# Mutations at the interface between a nanobody and an SRPBCC family protein

The nanobody covers a mixed surface on its target, an SRPBCC family protein from Halobacteria. One part is a helical face rich in charged and polar side chains. Beside it lie strands bearing aromatic residues and loops that present prolines and other small nonpolar groups.

Target sequence: MDEPAAPIDEPALEAIRDLAQTHSLVNRIQTEQTGSTLSLLIVDLDRDRYPDQVADVRLEIQWYRNDDYNFHYVEHQSSNRVWQCRWDRHPNSHTTRAHFHPPPDASAADAVADQPPDRHPSALFTRTMANARDRISDLWETVE

Starting nanobody sequence: EVQLVESGGGLVQAGGSLRLSCVASGITLHLGYTAWYRQPPGNERDWVATIFYSDTYYADSVKGRFTVSRDNAKNTLYLQMNSLEPEDTATYYCWDQYRQIWGQGTLVTVSS

This is the structural model for those sequences.
Amino acid sequence: MDEPAAPIDEPALEAIRDLAQTHSLVNRIQTEQTGSTLSLLIVDLDRDRYPDQVADVRLEIQWYRNDDYNFHYVEHQSSNRVWQCRWDRHPNSHTTRAHFHPPPDASAADAVADQPPDRHPSALFTRTMANARDRISDLWETVE
Amino acid sequence: EVQLVESGGGLVQAGGSLRLSCVASGITLHLGYTAWYRQPPGNERDWVATIFYSDTYYADSVKGRFTVSRDNAKNTLYLQMNSLEPEDTATYYCWDQYRQIWGQGTLVTVSS
């Protein structure tokens, strides 16, 4: 596995985990390690909040000591389709360092510049969860 | 039929303001990712601004001057353009990601 330019910011990931533990959309939280170092936070969202066509939904989070980050929202739909989007911060020659990969594929070719109001882990997590809430509402409107 | 129709373009002097509209039929704009692009004369189409649910995203060249918004009751996407510069001269297009469709475009000319 290629390492990013900066190491993982474990305190930042722990702050996000604390927020996620109390969020009403969160079902459970998992972590992945590389050696003894926390490398990925996985936040499983409450599938019961979603229409039946969404079989599984989660948020995958990385945060680095230079404030680079990845917030990856993934729905595995019962049709075996994947619907995903991603908020990134890392060096990029074609767009700003902070950028958004829109749904449904989160493709690099479609990335657009992002200007988050605050580069704090808690603020970015809160924005991402607000998007999940809007997505849930959107999905239910299409069912009805 | 599924359609996006832009309007509101025209000739405006540098420093002026203009509001573009994109009216959708056959799709519902609040259910996804919609965006404004522009094509300057003789150039490729460039991304300008996106609205995705409650979030907005802007190209650096327009940040602070342009505001994208949506009126769900009218199924209409707006682009408010302030402090216009001659470099903003382009045909402006509305884009819906889900259906992958473009509008026909509306021409904005900014004179010095």
């Amino acid at each position: 596995m290629d390492e990013p330019a900066a190491p993982i910011d474990e305190p930042a990931l722990e702050a996000i985990r604390d927020l996620a533990q109390t969020h009403s959309l969160v079902n459970r939280i998992q972590t992945e390690q590389t050696g003894s170092t926390l490398s990925l936070l996985i936040v499983d969202l409450d599938r019961d909040r979603y229409p039946d066509q969404v079989a599984d939904v989660r948020l995958e989070i990385q945060w680095y000591r230079n404030d680079d980050y990845n917030f990856h929202y993934v729905e595995h739909q019962s049709s075996n389709r994947v619907w995903q989007c991603r908020w990134d911060r890392h060096p990029n020659s074609h767009t700003t360092r902070a950028h958004f990969h829109p749904p449904p594929d989160a493709s690099a070719a479609d990335a657009v510049a992002d200007q988050p109001p605050d580069r704090h882990p808690s603020a970015l997590f809160t924005r991402t969860m607000a998007n999940a809430r809007d997505r849930i509402s959107d999905l239910w409107e299409t069912v009805e | 039929e599924v359609q996006l129709v832009e309007s509101g373009g025209g000739l405006v002097q540098a420093g002026g303001s203009l509001r573009l509209s994109c009216v959708a039929s056959g799709i519902t704009l609040h259910l996804g990712y919609t965006a404004w692009y522009r094509q300057p004369p003789g150039n490729e189409r460039d991304w300008v601004a996106t609205i995705f649910y409650s979030d907005t995203y802007y190209a650096d060249s327009v940040k602070g001057r342009f505001t994208v918004s949506r009126d769900n009751a009218k199924n209409t996407l707006y682009l408010q353009m302030n402090s216009l510069e001659p470099e903003d001269t382009a045909t402006y297009y509305c884009w819906d990601q889900y259906r992958q469709i473009w509008g026909q475009g509306t021409l904005v000319t900014v004179s010095s």

Residues are numbered sequentially along each chain, not by an antibody scheme, and belong to the binder unless identified as the target's. At the start, CDR1 and CDR2 each reach both parts of the surface, with support from framework residues and Q97 of CDR3. All structures and effects reported here are computed predictions, plausible but untested by experiment.

## Y57N/Y58L

In CDR2, Y57 hydrogen-bonds to target W87 and rests against target F100, V112 and D114, while the Y58 backbone bonds to target Q115. The double mutation is expected to reduce affinity sharply. The variant cannot be placed reliably on the target. Losing the well-packed ring at 57 is a plausible cause, although the two mutations are not separated.

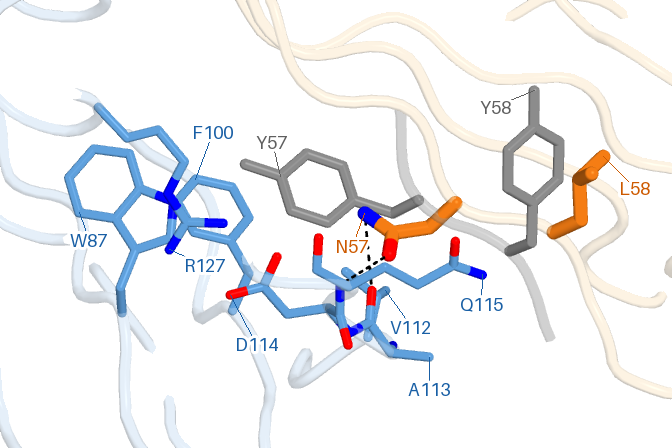
Y57N/Y58L near target W87, F100 and Q115, with old side chains in gray, new ones in orange and target residues in blue. These views use one predicted model apiece and draw its polar contacts as dashes; some don't hold up in repeat predictions, and the text doesn't count them.

## Y58W

Y58, which meets target Q115 through a backbone hydrogen bond, now changes alone. A large loss of affinity is predicted, and no dependable binding mode emerges. Tryptophan offers the same backbone groups, so the original contact does not explain the result.

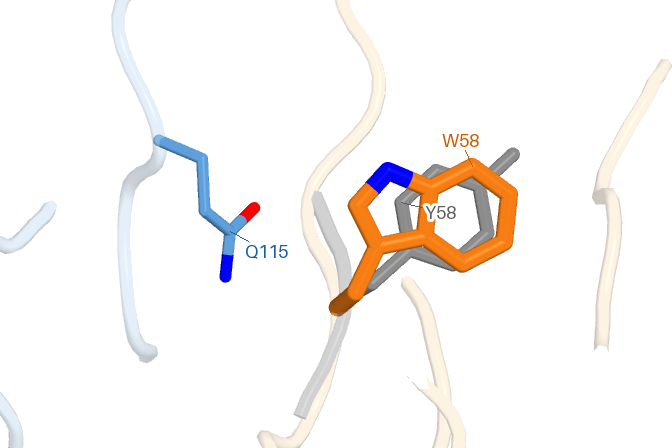
Y58W beside target Q115.

## S54G/D55S

S54 in CDR2 hydrogen-bonds to target D134, and D55 lies against target R127 while bonding to target N131. Shrinking both is expected to leave affinity about the same, and the pair is not adopted. G54 reaches target D134 through its backbone, and S55 keeps the bond to target N131 but loses the other contact. Preserving both hydrogen bonds may be enough here.

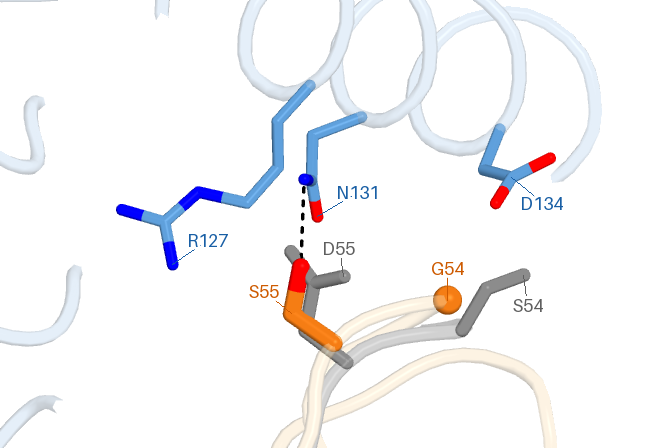
S54G/D55S with target R127, N131 and D134.

## H30R

H30 in CDR1 forms a hydrogen bond with target E141 on the helical face. Arginine is expected to enhance affinity, making this variant the best design so far. R30 forms a salt bridge with the same glutamate. Its longer reach and dependable positive charge probably suit this acidic patch better than a mostly neutral histidine.

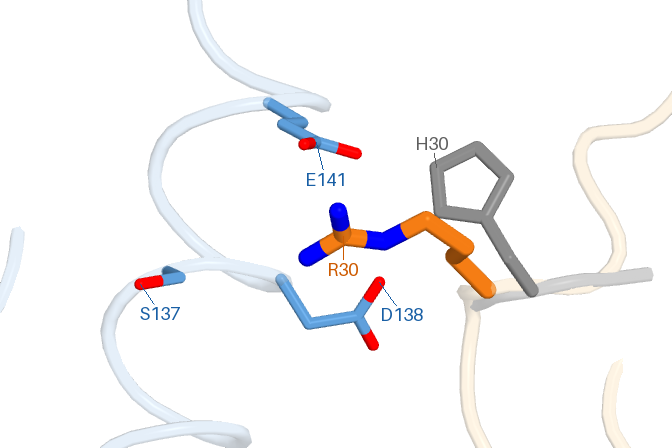
H30R with target S137, D138 and E141.

## R30K/Y33R

R30 pairs with target E141, and Y33, also in CDR1, sits against target F100 and P102. Together these mutations are expected to reduce affinity greatly, and the model finds no trustworthy arrangement of the complex. Lysine conserves the charge, whereas arginine at 33 brings a charge to a nonpolar patch. The latter seems more disruptive, but either could contribute.

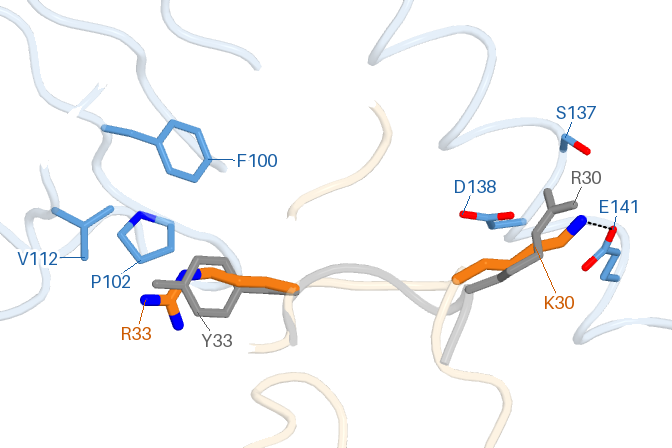
R30K/Y33R near target F100, P102 and E141.

## R30Y/Y53E

R30 supplies the salt bridge to target E141. Y53 in CDR2 lies along target D134, R135 and D138, hydrogen-bonding to the last of these. Predicted affinity falls steeply, and the binder's placement becomes uncertain. Removing a positive charge and adding a negative one probably sets up repulsion with the largely acidic helix.

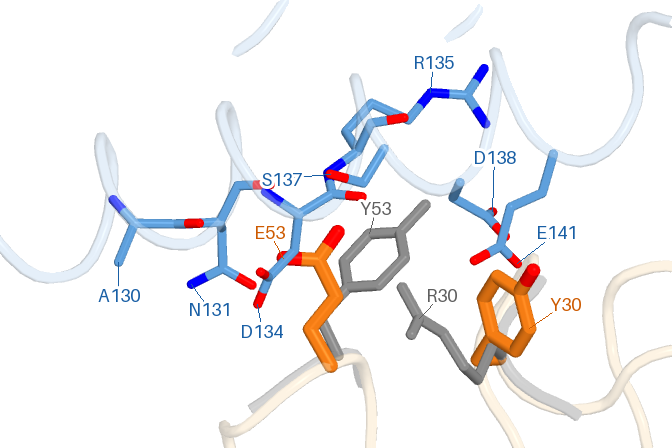
R30Y/Y53E, laid onto the earlier design's pose, near target D134, R135, D138 and E141.

## D55T/Y57L

D55 touches target R127 and N131, while Y57 spans target W87, F100, V112 and D114. This pair is expected to reduce affinity substantially, with no reliable structure to inspect. Leucine is hydrophobic but lacks tyrosine's flat ring and hydroxyl, which may matter here. An effect of the branched threonine cannot be excluded.

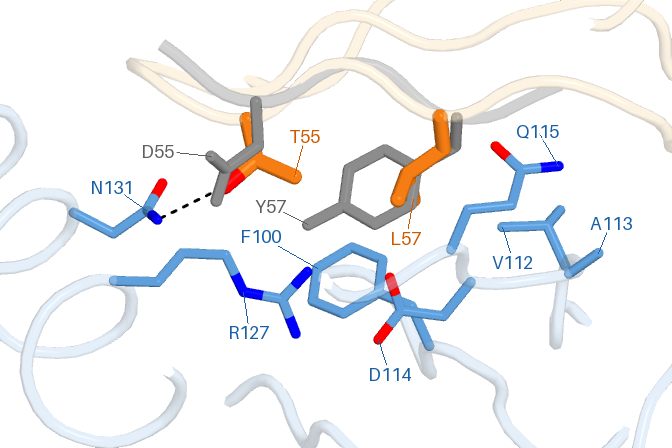
D55T/Y57L with target F100, V112, D114, R127 and N131.

## L31K/Y58W

L31 in CDR1 leans on target D138, and the Y58 backbone bonds to target Q115. The combination is expected to enhance affinity, and both mutations join R30 in the best design so far. K31 gains a hydrogen bond to target S137 and a salt bridge to target E141. W58 keeps the backbone bond and also packs against target Q115, a contact that framework K63 gives up.

Lysine plausibly fits the acidic surroundings better than leucine. Because Y58W alone is strongly unfavorable in the starting design, either K31 drives the gain or the effect of W58 depends on the surrounding sequence.

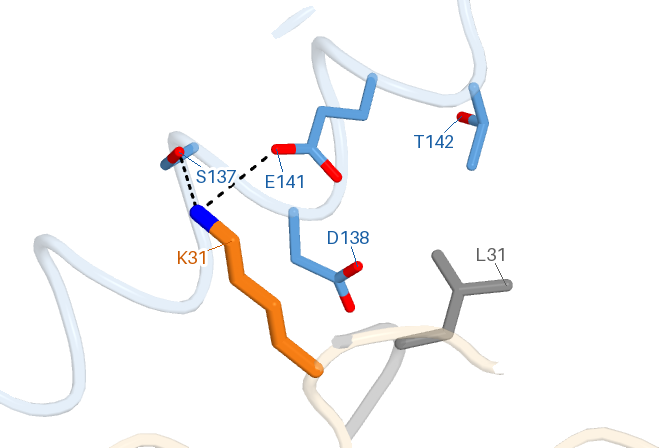
L31K with target S137, D138, E141 and T142.

## T34L/R99H

Neither T34 in CDR1 nor R99 in CDR3 is in sustained contact with the target. Mutating both is expected to enhance affinity, and this variant becomes the best design so far. The new residues also make no lasting contact, so the interface offers no direct explanation. One or both may influence the shape of the binding loops.

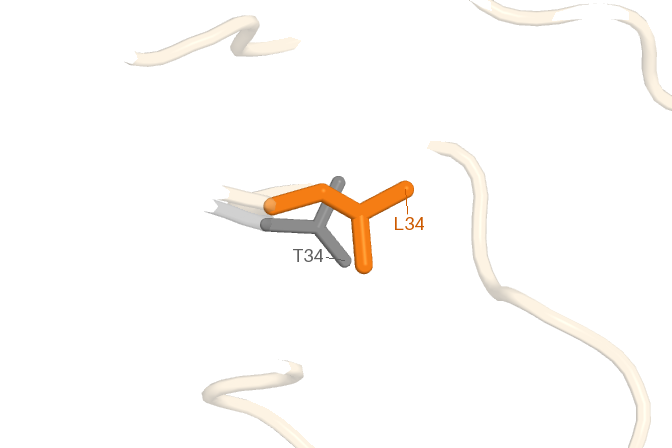
T34L, with no target residue close enough to be drawn.

## Y57E

Y57 bonds to target W87 and covers target F100, V112 and D114. Glutamate here is expected to reduce affinity severely, and the binding geometry is left unresolved. This single mutation ties the loss to position 57. It likely reflects both the missing ring and a negative charge placed among nonpolar groups and an aspartate.

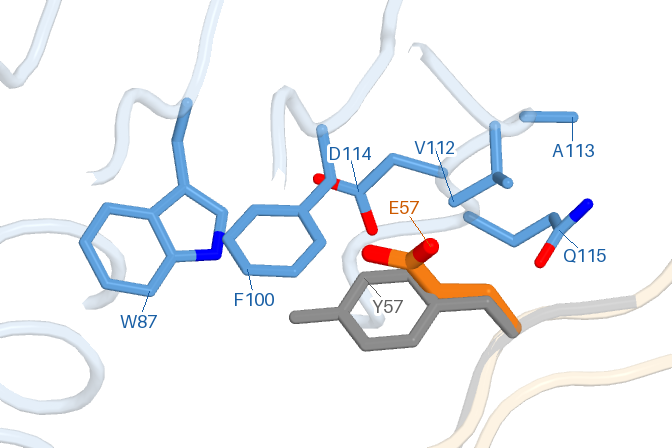
Y57E, laid onto the earlier design's pose, with target W87, F100, V112 and D114.

## G32F

G32 in CDR1 only grazes target D138. With phenylalanine, a large drop in affinity is expected. The new ring makes hardly more contact than glycine, and the binder shifts on the target. The added bulk may force a rearrangement without earning any interaction in return.

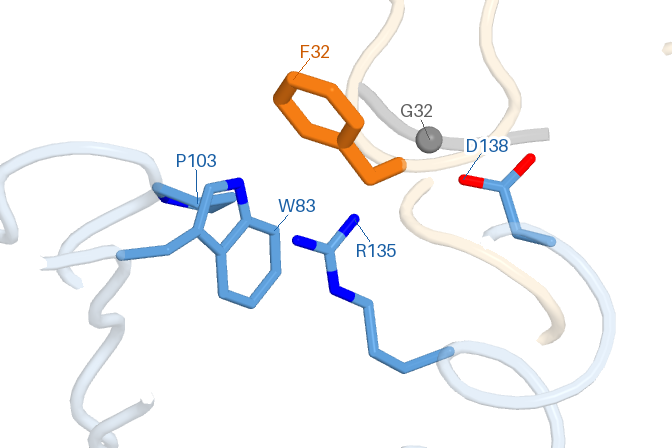
G32F near target W83, P103, R135 and D138.

## Y33W/Y57H

Both tyrosines touch target F100. Y33 also meets target P102, and Y57 meets target W87, V112 and D114. Exchanging them for other aromatic residues is expected to reduce affinity markedly.

W33 extends to target V112, and H57 hydrogen-bonds to target D114 and the backbone of target A113. K31, F52 and S54 also add contacts. However, position 57 loses target W87 and V112. The additions may fail to replace those interactions, or the larger ring at 33 may fit poorly.

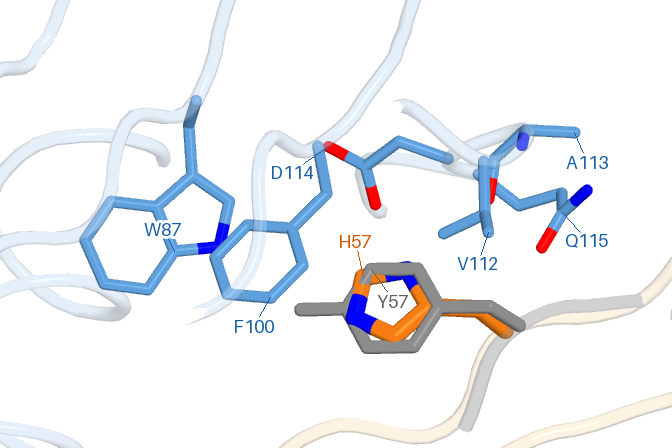
Y57H with target W87, F100, A113 and D114.

## K31Y/W58M

K31 forms a salt bridge with target E141, and W58 both packs against and bonds to target Q115. Much weaker binding is predicted for this variant. Y31 settles against target D138 without the bridge, M58 retains only the backbone bond, and K63 returns to target Q115. The lost charge pair and the lost indole packing could each contribute.

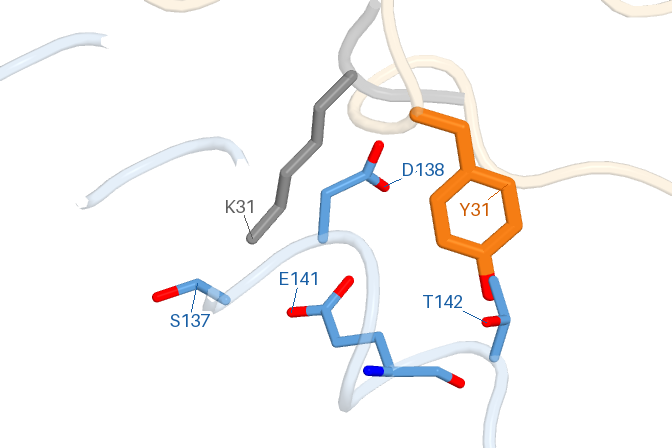
K31Y near target D138 and E141.

## K31L/W58Y

This variant restores the starting residues in place of K31 and W58, the partners of target E141 and Q115. The reversal is expected to reduce affinity. L31 again rests on target D138, Y58 keeps just the backbone bond, and K63 regains target Q115. The result supports retaining K31 and W58 as a pair. These contacts match those of K31Y/W58M, so they do not explain why that variant fares worse.

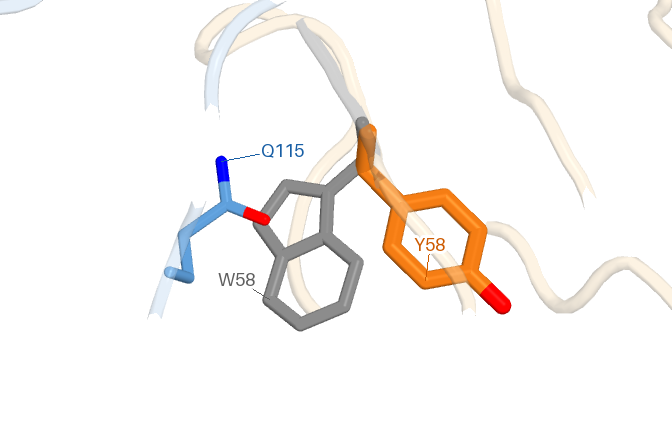
W58Y beside target Q115.

## G32Y

G32, in marginal contact with target D138, now becomes tyrosine. Affinity is expected to stay essentially unchanged, and glycine is retained. Y32 packs against target W83 and P103 and hydrogen-bonds to that tryptophan, while S54 adds a backbone bond to target D134. Meanwhile, K31 loses its salt bridge and Y33 leaves target F100, so gains and losses appear to cancel. The hydroxyl may give this ring an anchor that phenylalanine lacks.

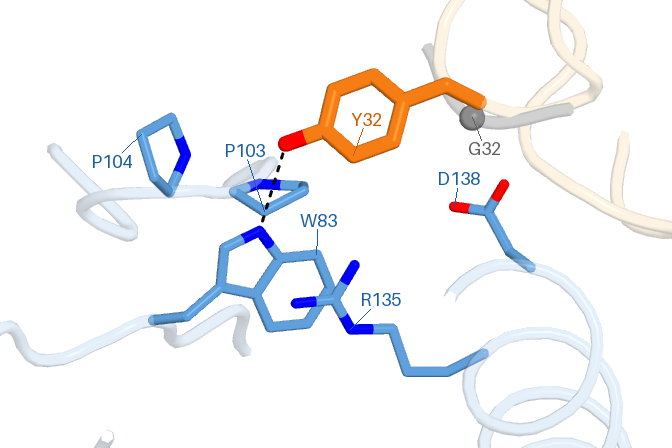
G32Y with target W83, P103 and D138.

## F52W/D55E

In the best design so far, F52 of CDR2 lies against target F100 and P103, and D55 contacts target R127 and N131. Enlarging both is expected to reduce affinity considerably. W52 additionally reaches target C85, W87 and N131, while E55 keeps both partners and its hydrogen bond. No lost contact accounts for the decline, though two larger side chains may crowd target N131.

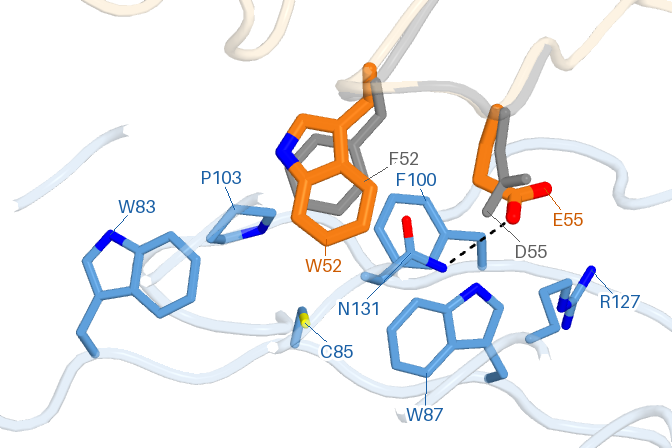
F52W/D55E among target C85, W87, F100, P103, R127 and N131.

## Y53S

Y53 stretches across target D134, R135 and D138 and hydrogen-bonds to the last. Serine is expected to reduce affinity by a wide margin. S53 bonds to target N131 and D134 but no longer reaches target R135 or D138, and K31 trades its salt bridge for contact with target D138. New hydrogen bonds apparently cannot replace the ring's broad coverage of the helix.

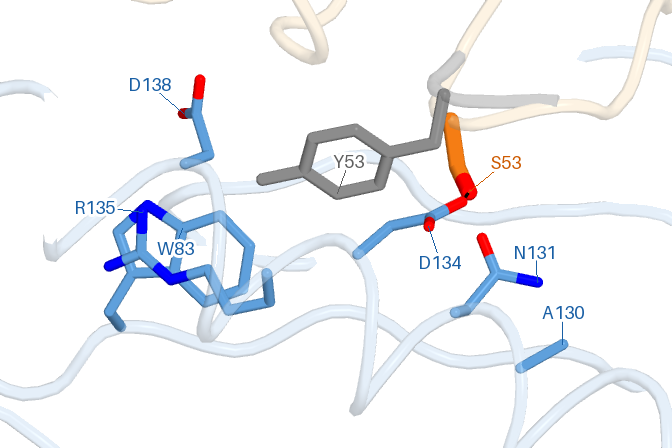
Y53S with target N131, D134, R135 and D138.

## Y33T/D55G

Y33 covers target F100 and P102, and D55 engages target R127 and N131. The smaller residues are expected to reduce affinity strongly. T33 retains only target P102, and G55 has no persistent partner. F52 gains target W83, but the K31 salt bridge disappears. Thinner contact on both parts of the surface is the likely cause.

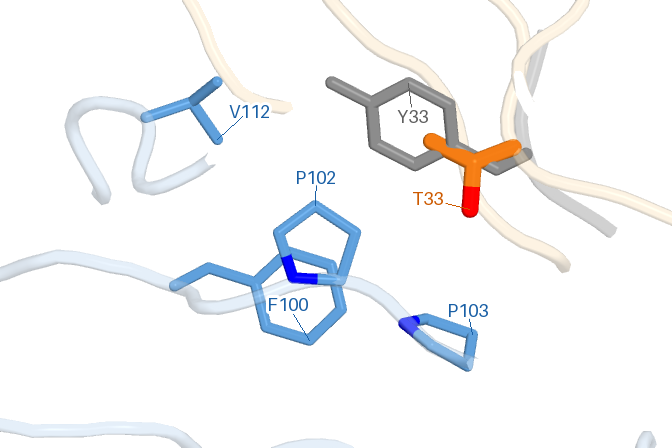
Y33T near target F100 and P102.

## The design with H30R/L31K/T34L/Y58W/R99H

The best design overall carries these five mutations. Its interface is modelled with confidence, and its predicted affinity is far above that of the starting nanobody.

Final sequence: EVQLVESGGGLVQAGGSLRLSCVASGITLRKGYLAWYRQPPGNERDWVATIFYSDTYWADSVKGRFTVSRDNAKNTLYLQMNSLEPEDTATYYCWDQYHQIWGQGTLVTVSS

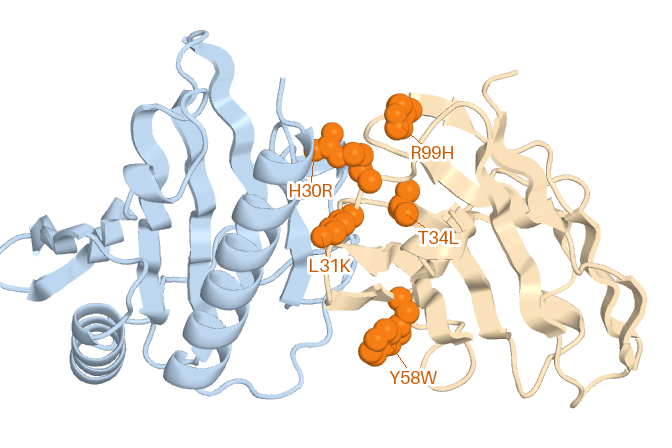
The whole final complex, with the target in pale blue, the binder in pale orange and side chains that differ from the start as orange spheres.

## What the predictions favor on this target

At the acidic end of the helical face, the predictions favor positive side chains at binder positions 30 and 31. In the final model, K31 pairs with target E141 and R30 with target D138, although R30 also lies near the like charge of target R135.

Aromatic residues appear to carry the rest of the interface. Single mutations support tyrosine at 53, along the helix, and at 57, against target W87, F100 and V112. Y33 and F52 cover target F100 and the nearby prolines, though the case for keeping them rests on paired mutations. W47 and Q97 also touch the target's loops but are untested.

Small residues that preserve hydrogen bonds to target D134 and N131 seem sufficient at 54 and 55. W58 is favored only in combination with K31, and L34 with H99 helps without steady target contact.

The predictions argue against acidic or small replacements for the tyrosines at 53 and 57, phenylalanine at 32, and enlarging 52 and 55 together. They favor keeping the existing aromatic contacts and complementing the target's charge over simply adding contacts.